Mutational analysis of a minibinder against a class II aldolase/adducin domain protein

The target is the class II aldolase/adducin N-terminal domain-containing protein from Thermoplasmata.

Target sequence: MEGFGLQFFQLSKDKVRPPVILEVIQLGREVADKTGIVSVRYGKRMVSTAFPMPLNKLTEDVFVEVVDYDPVKNTLMFIGEPQPSALLAVHLLLLRVREDINLIVHLHKVEENTVDPLKRAKEIFSSVKGEGYVFKNKEESLFFGKGFADTVERLKEEM

Starting minibinder sequence: MSEEEVLRRAERLVEEIARKVLRVLRRLGYRIEMVDKDVMDGMVFLTVATDRGMAVVLGEKALSSHLSEEAKREIRREVREAFERYRRQ

This is the structural model for those sequences.
């Protein structure tokens, strides 16, 4: 049945330090006391805060670099010390299908550990009709952005 | 065009894409283990799992894992061409 969780493969414990991390931390300070994850396109990879936490309390040590997601083995490959949320596999897939998007801010208070990343990406992509910038349900809000400025503006409209 | 006509066109498209992807994978020696086709809001979704790898279509994008470079290229080409024909209709 579907009792199998996403597996995580840590390629290295090296600290993740690209300059974009500082912009994510600044974004978090601008969006008040919201809990969530921020993921940013980084070449063919993704740099992301690892798990849901207050965005105004982000520090450099909570980031990971997501290298790939393997749907055959249901495995997320990453670099960094913190344990990634299963939602990062969903974010990587969304960035791969939405080439116009470079940033995802996902407001969600709880870790979701039974995610089928392909099914979840399909549901989000369909809900925004392949073009939208905001997905919401009772438990979460997900904001896409082309860059930091438009994403912050969109987030402030919802506050 | 009515919502029923949009759905029928998208269903024909996903069937065409599935046939072409399966033909490529079978020709290259993959054994097909699962095919999942879907249309949601006029958008096409396809997953084909094989004995060694997987092809996924989400909207107009083709993704793959553990498939040969030849399979990846041919699948990407078939999906692109199918959508180009679809847009001309």
């Amino acid at each position: 049945m579907e009792g199998f969780g996403l597996q995580f493969f840590q390629l290295s414990k090296d600290k993740v330090r690209p300059p974009v991390i500082l912009e994510v931390i600044q974004l978090g300070r601008e969006v008040a006391d919201k809990t969530g994850i921020v993921s940013v396109r980084y070449g063919k990879r993704m740099v992301s805060t690892a798990f849901p936490m207050p965005l105004n309390k982000l520090t450099e040590d909570v980031f990971v670099e997501v290298v790939d997601y393997d749907p055959v083995k249901n495995t997320l490959m990453f670099i960094g010390e913190p344990q990634p949320s299963a939602l990062l596999a969903v974010h990587l897939l969304l960035l791969r299908v939405r080439e116009d998007i470079n940033l995802i801010v996902h407001l969600h208070k709880v870790e979701e550990n039974t995610v089928d990343p392909l099914k979840r990406a399909k549901e989000i992509f369909s809900s925004v009709k392949g073009e939208g910038y905001v997905f919401k349900n009772k438990e979460e809000s997900l904001f896409f952005g082309k860059g930091f400025a438009d994403t912050v503006e969109r987030l402030k409209e919802e506050m | 065009m009515s919502e029923e006509e949009v759905l029928r066109r998208a269903e024909r498209l996903v069937e065409e894409i599935a046939r072409k992807v399966l033909r490529v994978l079978r020709r290259l020696g993959y054994r097909i283990e699962m095919v999942d086709k879907d249309v949601m809001d006029g958008m096409v979704f396809l997953t084909v799992a094989t004995d060694r790898g997987m092809a996924v279509v989400l909207g107009e994008k083709a993704l793959s894992s553990h498939l040969s470079e030849e399979a990846k290229r041919e699948i990407r080409r078939e999906v692109r061409e199918a959508f180009e024909r679809y847009r001309r209709q």

All structures here are computer models, and all effects on binding are predicted from them, not measured.

The first trial introduces L58→A into the binder's third strand, and the predicted call is far better. L58 rests against target V97, whereas alanine meets both V97 and F125 in a shifted pose. Binder M34 gains contact with target P71 and V72, and binder D36 with target L118, while binder M54, V56 and S65 part from target V72, L118 and P71, respectively. The smaller side chain plausibly lets the sheet settle against the nonpolar patch at V97 and F125. This design becomes the template, the best design so far, on which further mutations are made.

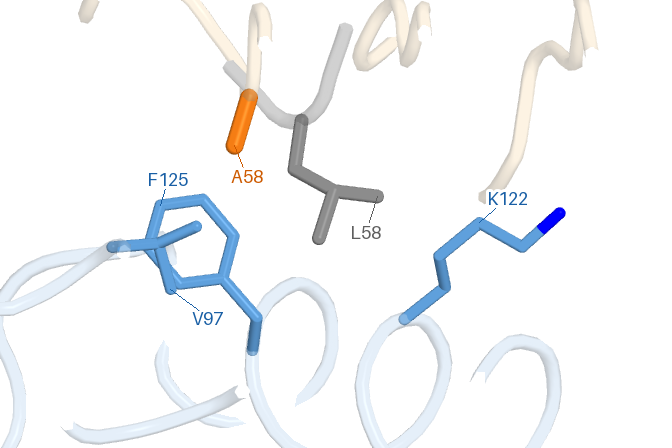
L58→A near target V97, K122 and F125, with the old side chain in gray, the new one in orange and target residues in blue. Dashes in these pictures mark polar contacts in a single prediction; the text goes by what most predictions agree on, which may be fewer bonds.

Grafting S65→Y onto the template loosens its predicted grip on the target. In the fourth strand, serine only grazes target R96, while tyrosine lies against target P71. Binder M54, L63 and H66 pick up interactions with target V72, R96 and D70, respectively, but the recently gained contacts of binder M34 and D36 disappear. The ring may win its place at the expense of the first strand.

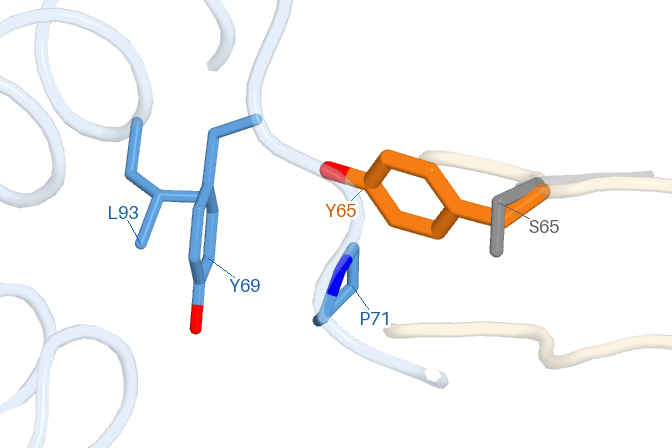
S65→Y near target Y69, P71 and L93, with the old binder superposed on the new pose.

According to the structural model, M40→E greatly decreases binding. Methionine, in the first strand, lies along target K122 and E123; glutamate leaves both and touches target S126. The likely cost is the loss of nonpolar contact with the stems of those charged side chains, compounded by a negative charge near E123.

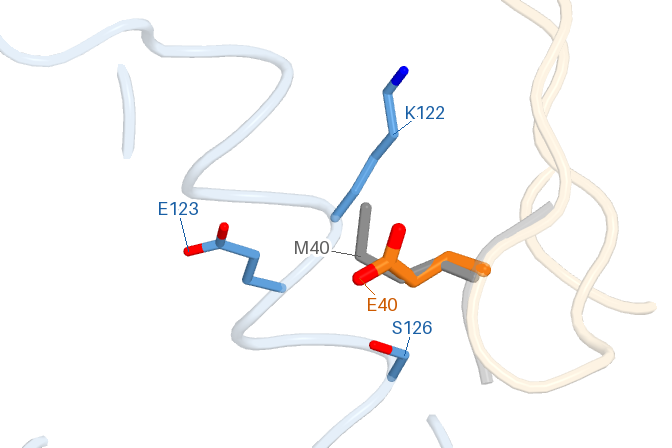
M40→E alongside target K122, E123 and S126.

In this model, D41→N appears to leave the binder better at binding the target. This loop residue keeps its hydrogen bond to target S126 and now also sits snugly against it, although binder K61 loses a hydrogen bond to the backbone of target G130. A neutral amide may approach the helix more easily than a carboxylate, which is costlier to strip of water. The mutation joins L58→A in the template.

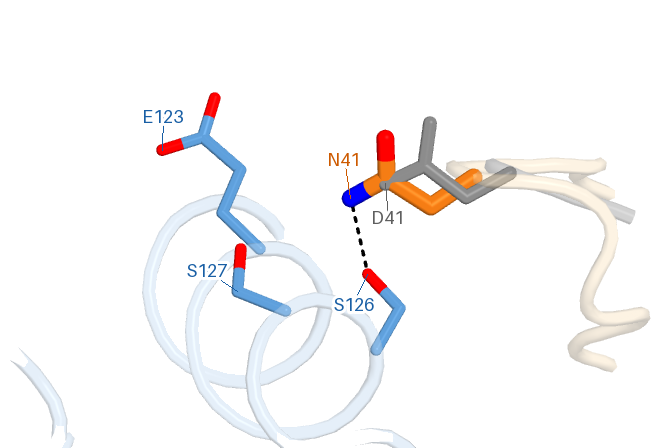
D41→N alongside target E123, S126 and S127.

Relative to the updated template, M43→W is predicted to bind far worse. Both side chains reach from the second strand to target F125, S126 and K129, so the contacts do not explain the drop. Possibly a rigid indole fits this surface less well than flexible methionine.

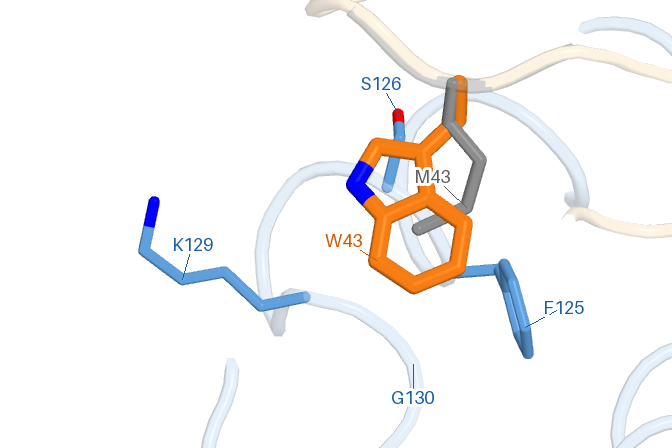
M43→W with target F125, S126, K129 and G130.

For M40→V, the computed call is no real difference. Valine preserves methionine's contacts with target K122 and E123, suggesting that a shorter, branched hydrophobic side chain covers enough of this surface. The template retains methionine.

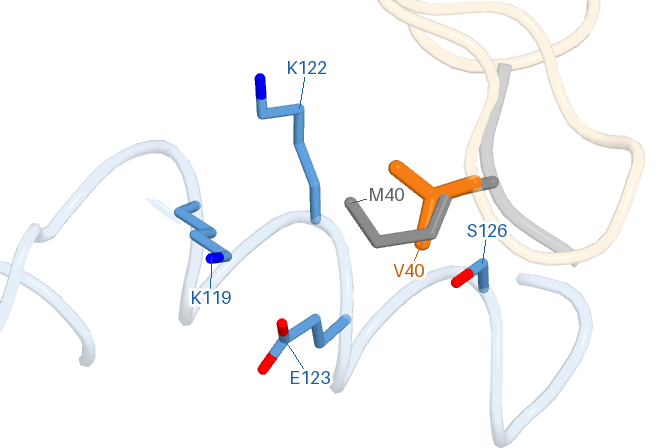
M40→V with target K119, K122, E123 and S126.

Adding R80→E to the template leaves its modelled grip essentially unchanged. The position lies in the binder's second helix, where neither side chain makes lasting contact with the target, which probably explains why even a charge reversal is tolerated. The mutation is not carried forward.

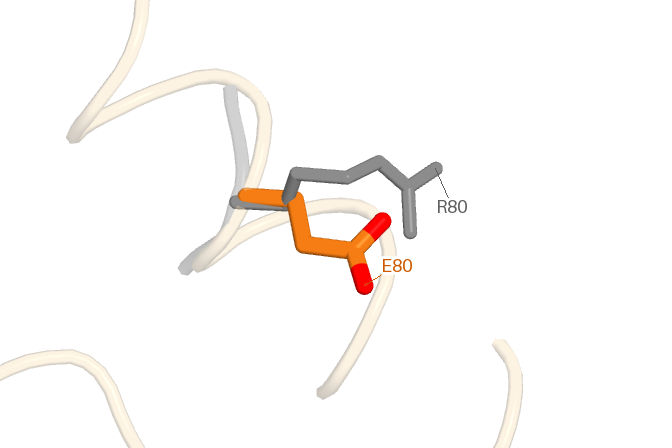
R80→E, with no target residue close enough to be drawn.

The structural model indicates that M40→K sharply decreases binding. Lysine still lies against target K122 and E123, but binder K61 loses its hydrogen bond to the backbone of target V97. Repulsion from K122 may contribute. Since both charges fare badly while valine is tolerated, the position seems to call for a nonpolar residue despite its charged surroundings.

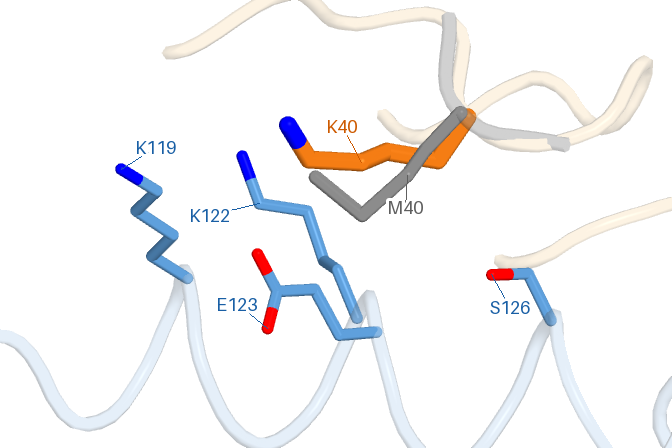
M40→K near target K119, K122, E123 and S126.

In the model, M40→A appears to make the binder worse at binding the target. Methionine's packing against target K122 and E123 gives way to glancing contact with K122 and S126, and a new hydrogen bond from binder N41 to target S127 does not compensate. The penalty is milder than for either charged residue, consistent with alanine having suitable chemistry but too little reach.

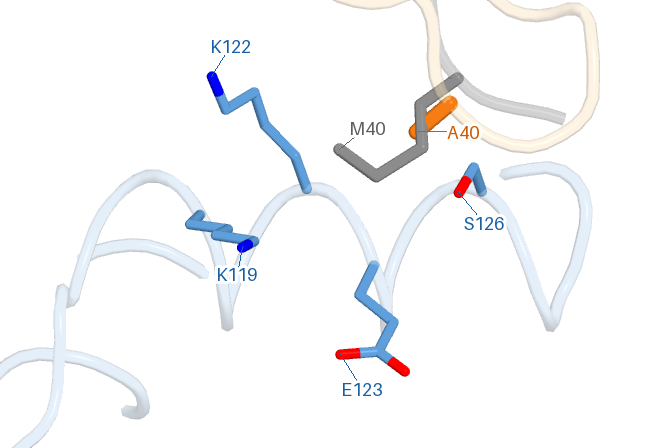
M40→A beside target K119, K122, E123 and S126.

Compared with the template, K61→I is expected to bind far worse. From the fourth strand, lysine donates a hydrogen bond to the backbone of target V97, despite lying near the positive charge of target R98. Isoleucine removes that like-charge pairing and contacts target F125, but its side chain cannot form the bond. The polar interaction at the end of the target helix appears to be worth more than the added hydrophobic contact.

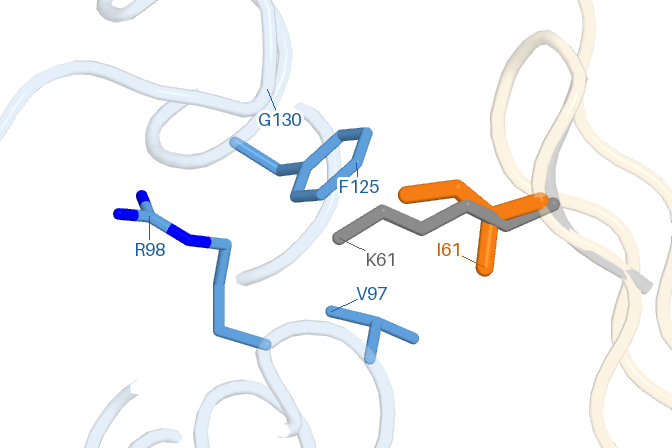
K61→I among target V97, R98, F125 and G130.

The trial of A49→F returns a predicted call of far worse. Alanine, in the second strand, just brushes target V72, whereas phenylalanine presses on both P71 and V72. Binder M54 loses its contact with P71, binder K61 switches its backbone partner from target V97 to G130, and binder N41 gains a hydrogen bond to target S127. The ring probably crowds a target loop already covered by binder M34 and M54.

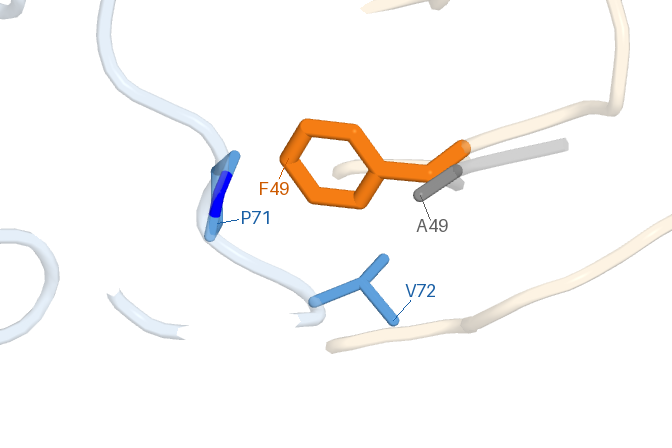
A49→F beside target P71 and V72.

Placing M34→D in the template greatly loosens its computed grip. The first-strand methionine covers target P71 and V72, while aspartate finds no stable partner. Binder D38 also stops packing against target K122, and binder K61 moves from target V97 and R98 to F125. A short, charged side chain seems a poor match for this nonpolar loop, and releasing the loop may unsettle the wider interface.

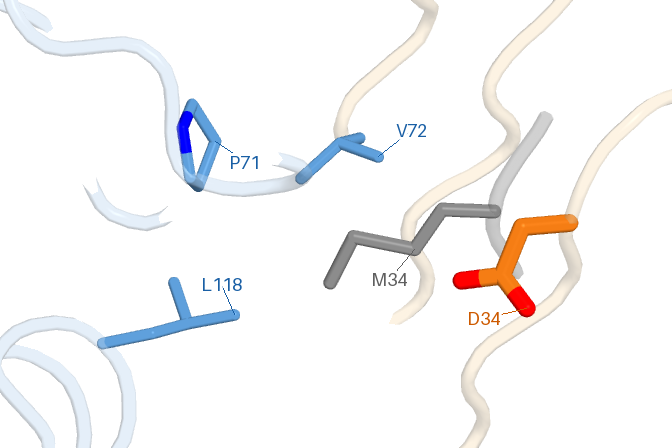
M34→D with target P71, V72 and L118.

According to the model, F45→Y strongly decreases binding. Phenylalanine in the second strand contacts target K122, F125 and S126; tyrosine keeps K122 and F125 but leaves S126, against which binder N41 also ceases to pack. Binder K61 again trades target V97 for G130. A new contact between binder V56 and target V97 and a salt bridge between binder R76 and target E99 do not make up the loss. The added hydroxyl may be hard to accommodate in a closely fitted site.

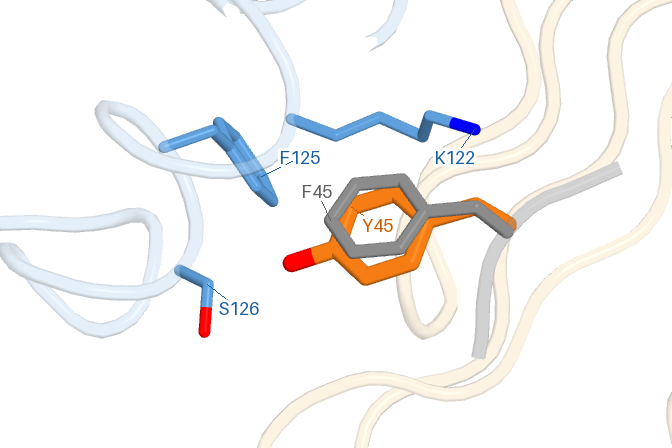
F45→Y near target K122, F125 and S126.

As modelled, V24→I appears to leave the binder no better or worse at binding. Neither residue engages the target consistently from the binder's first helix, so the extra carbon presumably matters little. The template keeps valine.

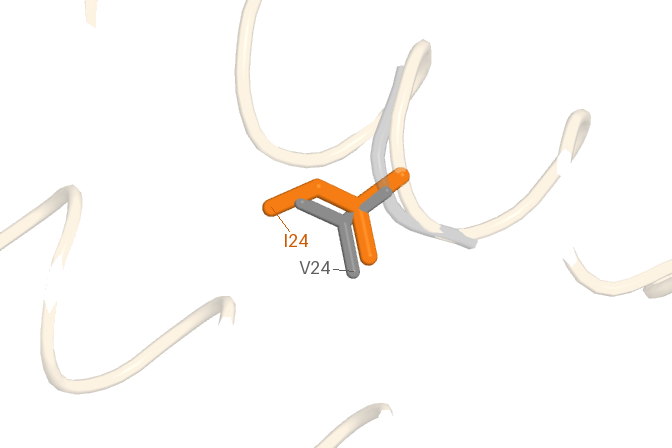
V24→I, with no target residue near enough to show.

Relative to the template, T47→L is predicted to bind far worse. Threonine in the second strand skims target L118, and leucine makes only marginal contact with L118 and P71. The surrounding packing rearranges: binder D38, M43 and F45 lose target K122, S126 and F125, respectively, while binder M40, F45 and S65 gain target S126, L118 and R96. The larger side chain may disturb the seating of the sheet without earning a firm contact of its own.

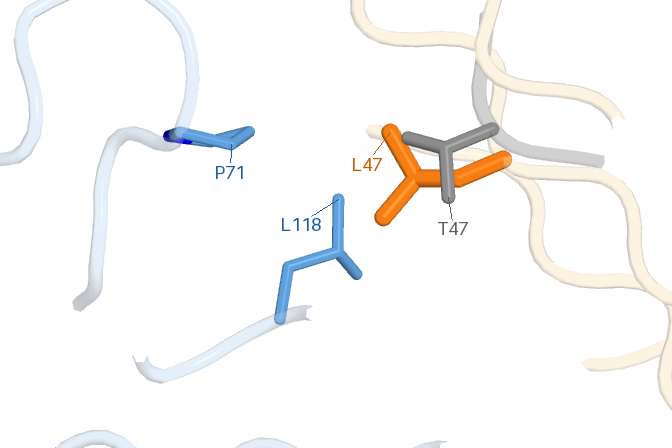
T47→L beside target P71 and L118.

The best design overall is therefore L58→A + D41→N. It is predicted to bind far better than the starting design, and its interface is modelled with confidence.

Final minibinder sequence: MSEEEVLRRAERLVEEIARKVLRVLRRLGYRIEMVDKDVMNGMVFLTVATDRGMAVVAGEKALSSHLSEEAKREIRREVREAFERYRRQ

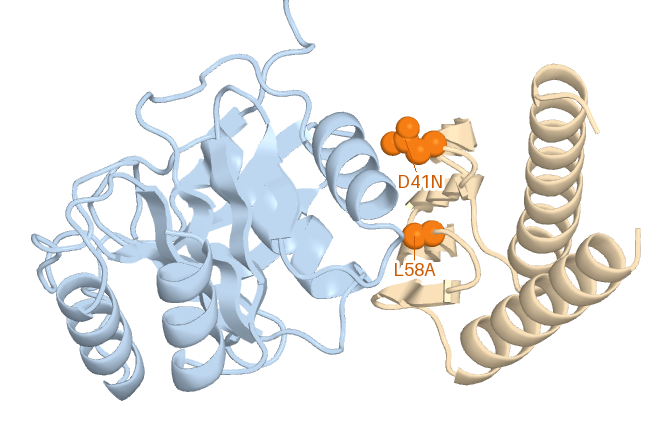
The whole final complex, with the target in pale blue, the binder in pale orange and the side chains of L58→A + D41→N as orange spheres.

The predictions favor a binder whose sheet lies close against the target helix bearing K122, F125 and S126. Binder F45 and M43 supply nonpolar packing there, and neither tolerates the larger replacement tried. Binder position 40 does best with a hydrophobic side chain larger than alanine, either methionine or valine, and position 41 with a neutral asparagine that hydrogen bonds to target S126. Binder D36 and D38 form salt bridges with target K122, although no trial tests them directly.

Around this core, the predictions favor a small residue at binder position 58 facing target V97 and F125, a lysine at binder position 61 reaching the V97 backbone, and nonpolar cover from binder M34 and M54 over the target's P71–V72 loop. They disfavor either charge at binder position 40, aspartate at 34, isoleucine at 61, and the bulkier residues tried at 47, 49 and 65, whose new contacts come at the expense of existing ones.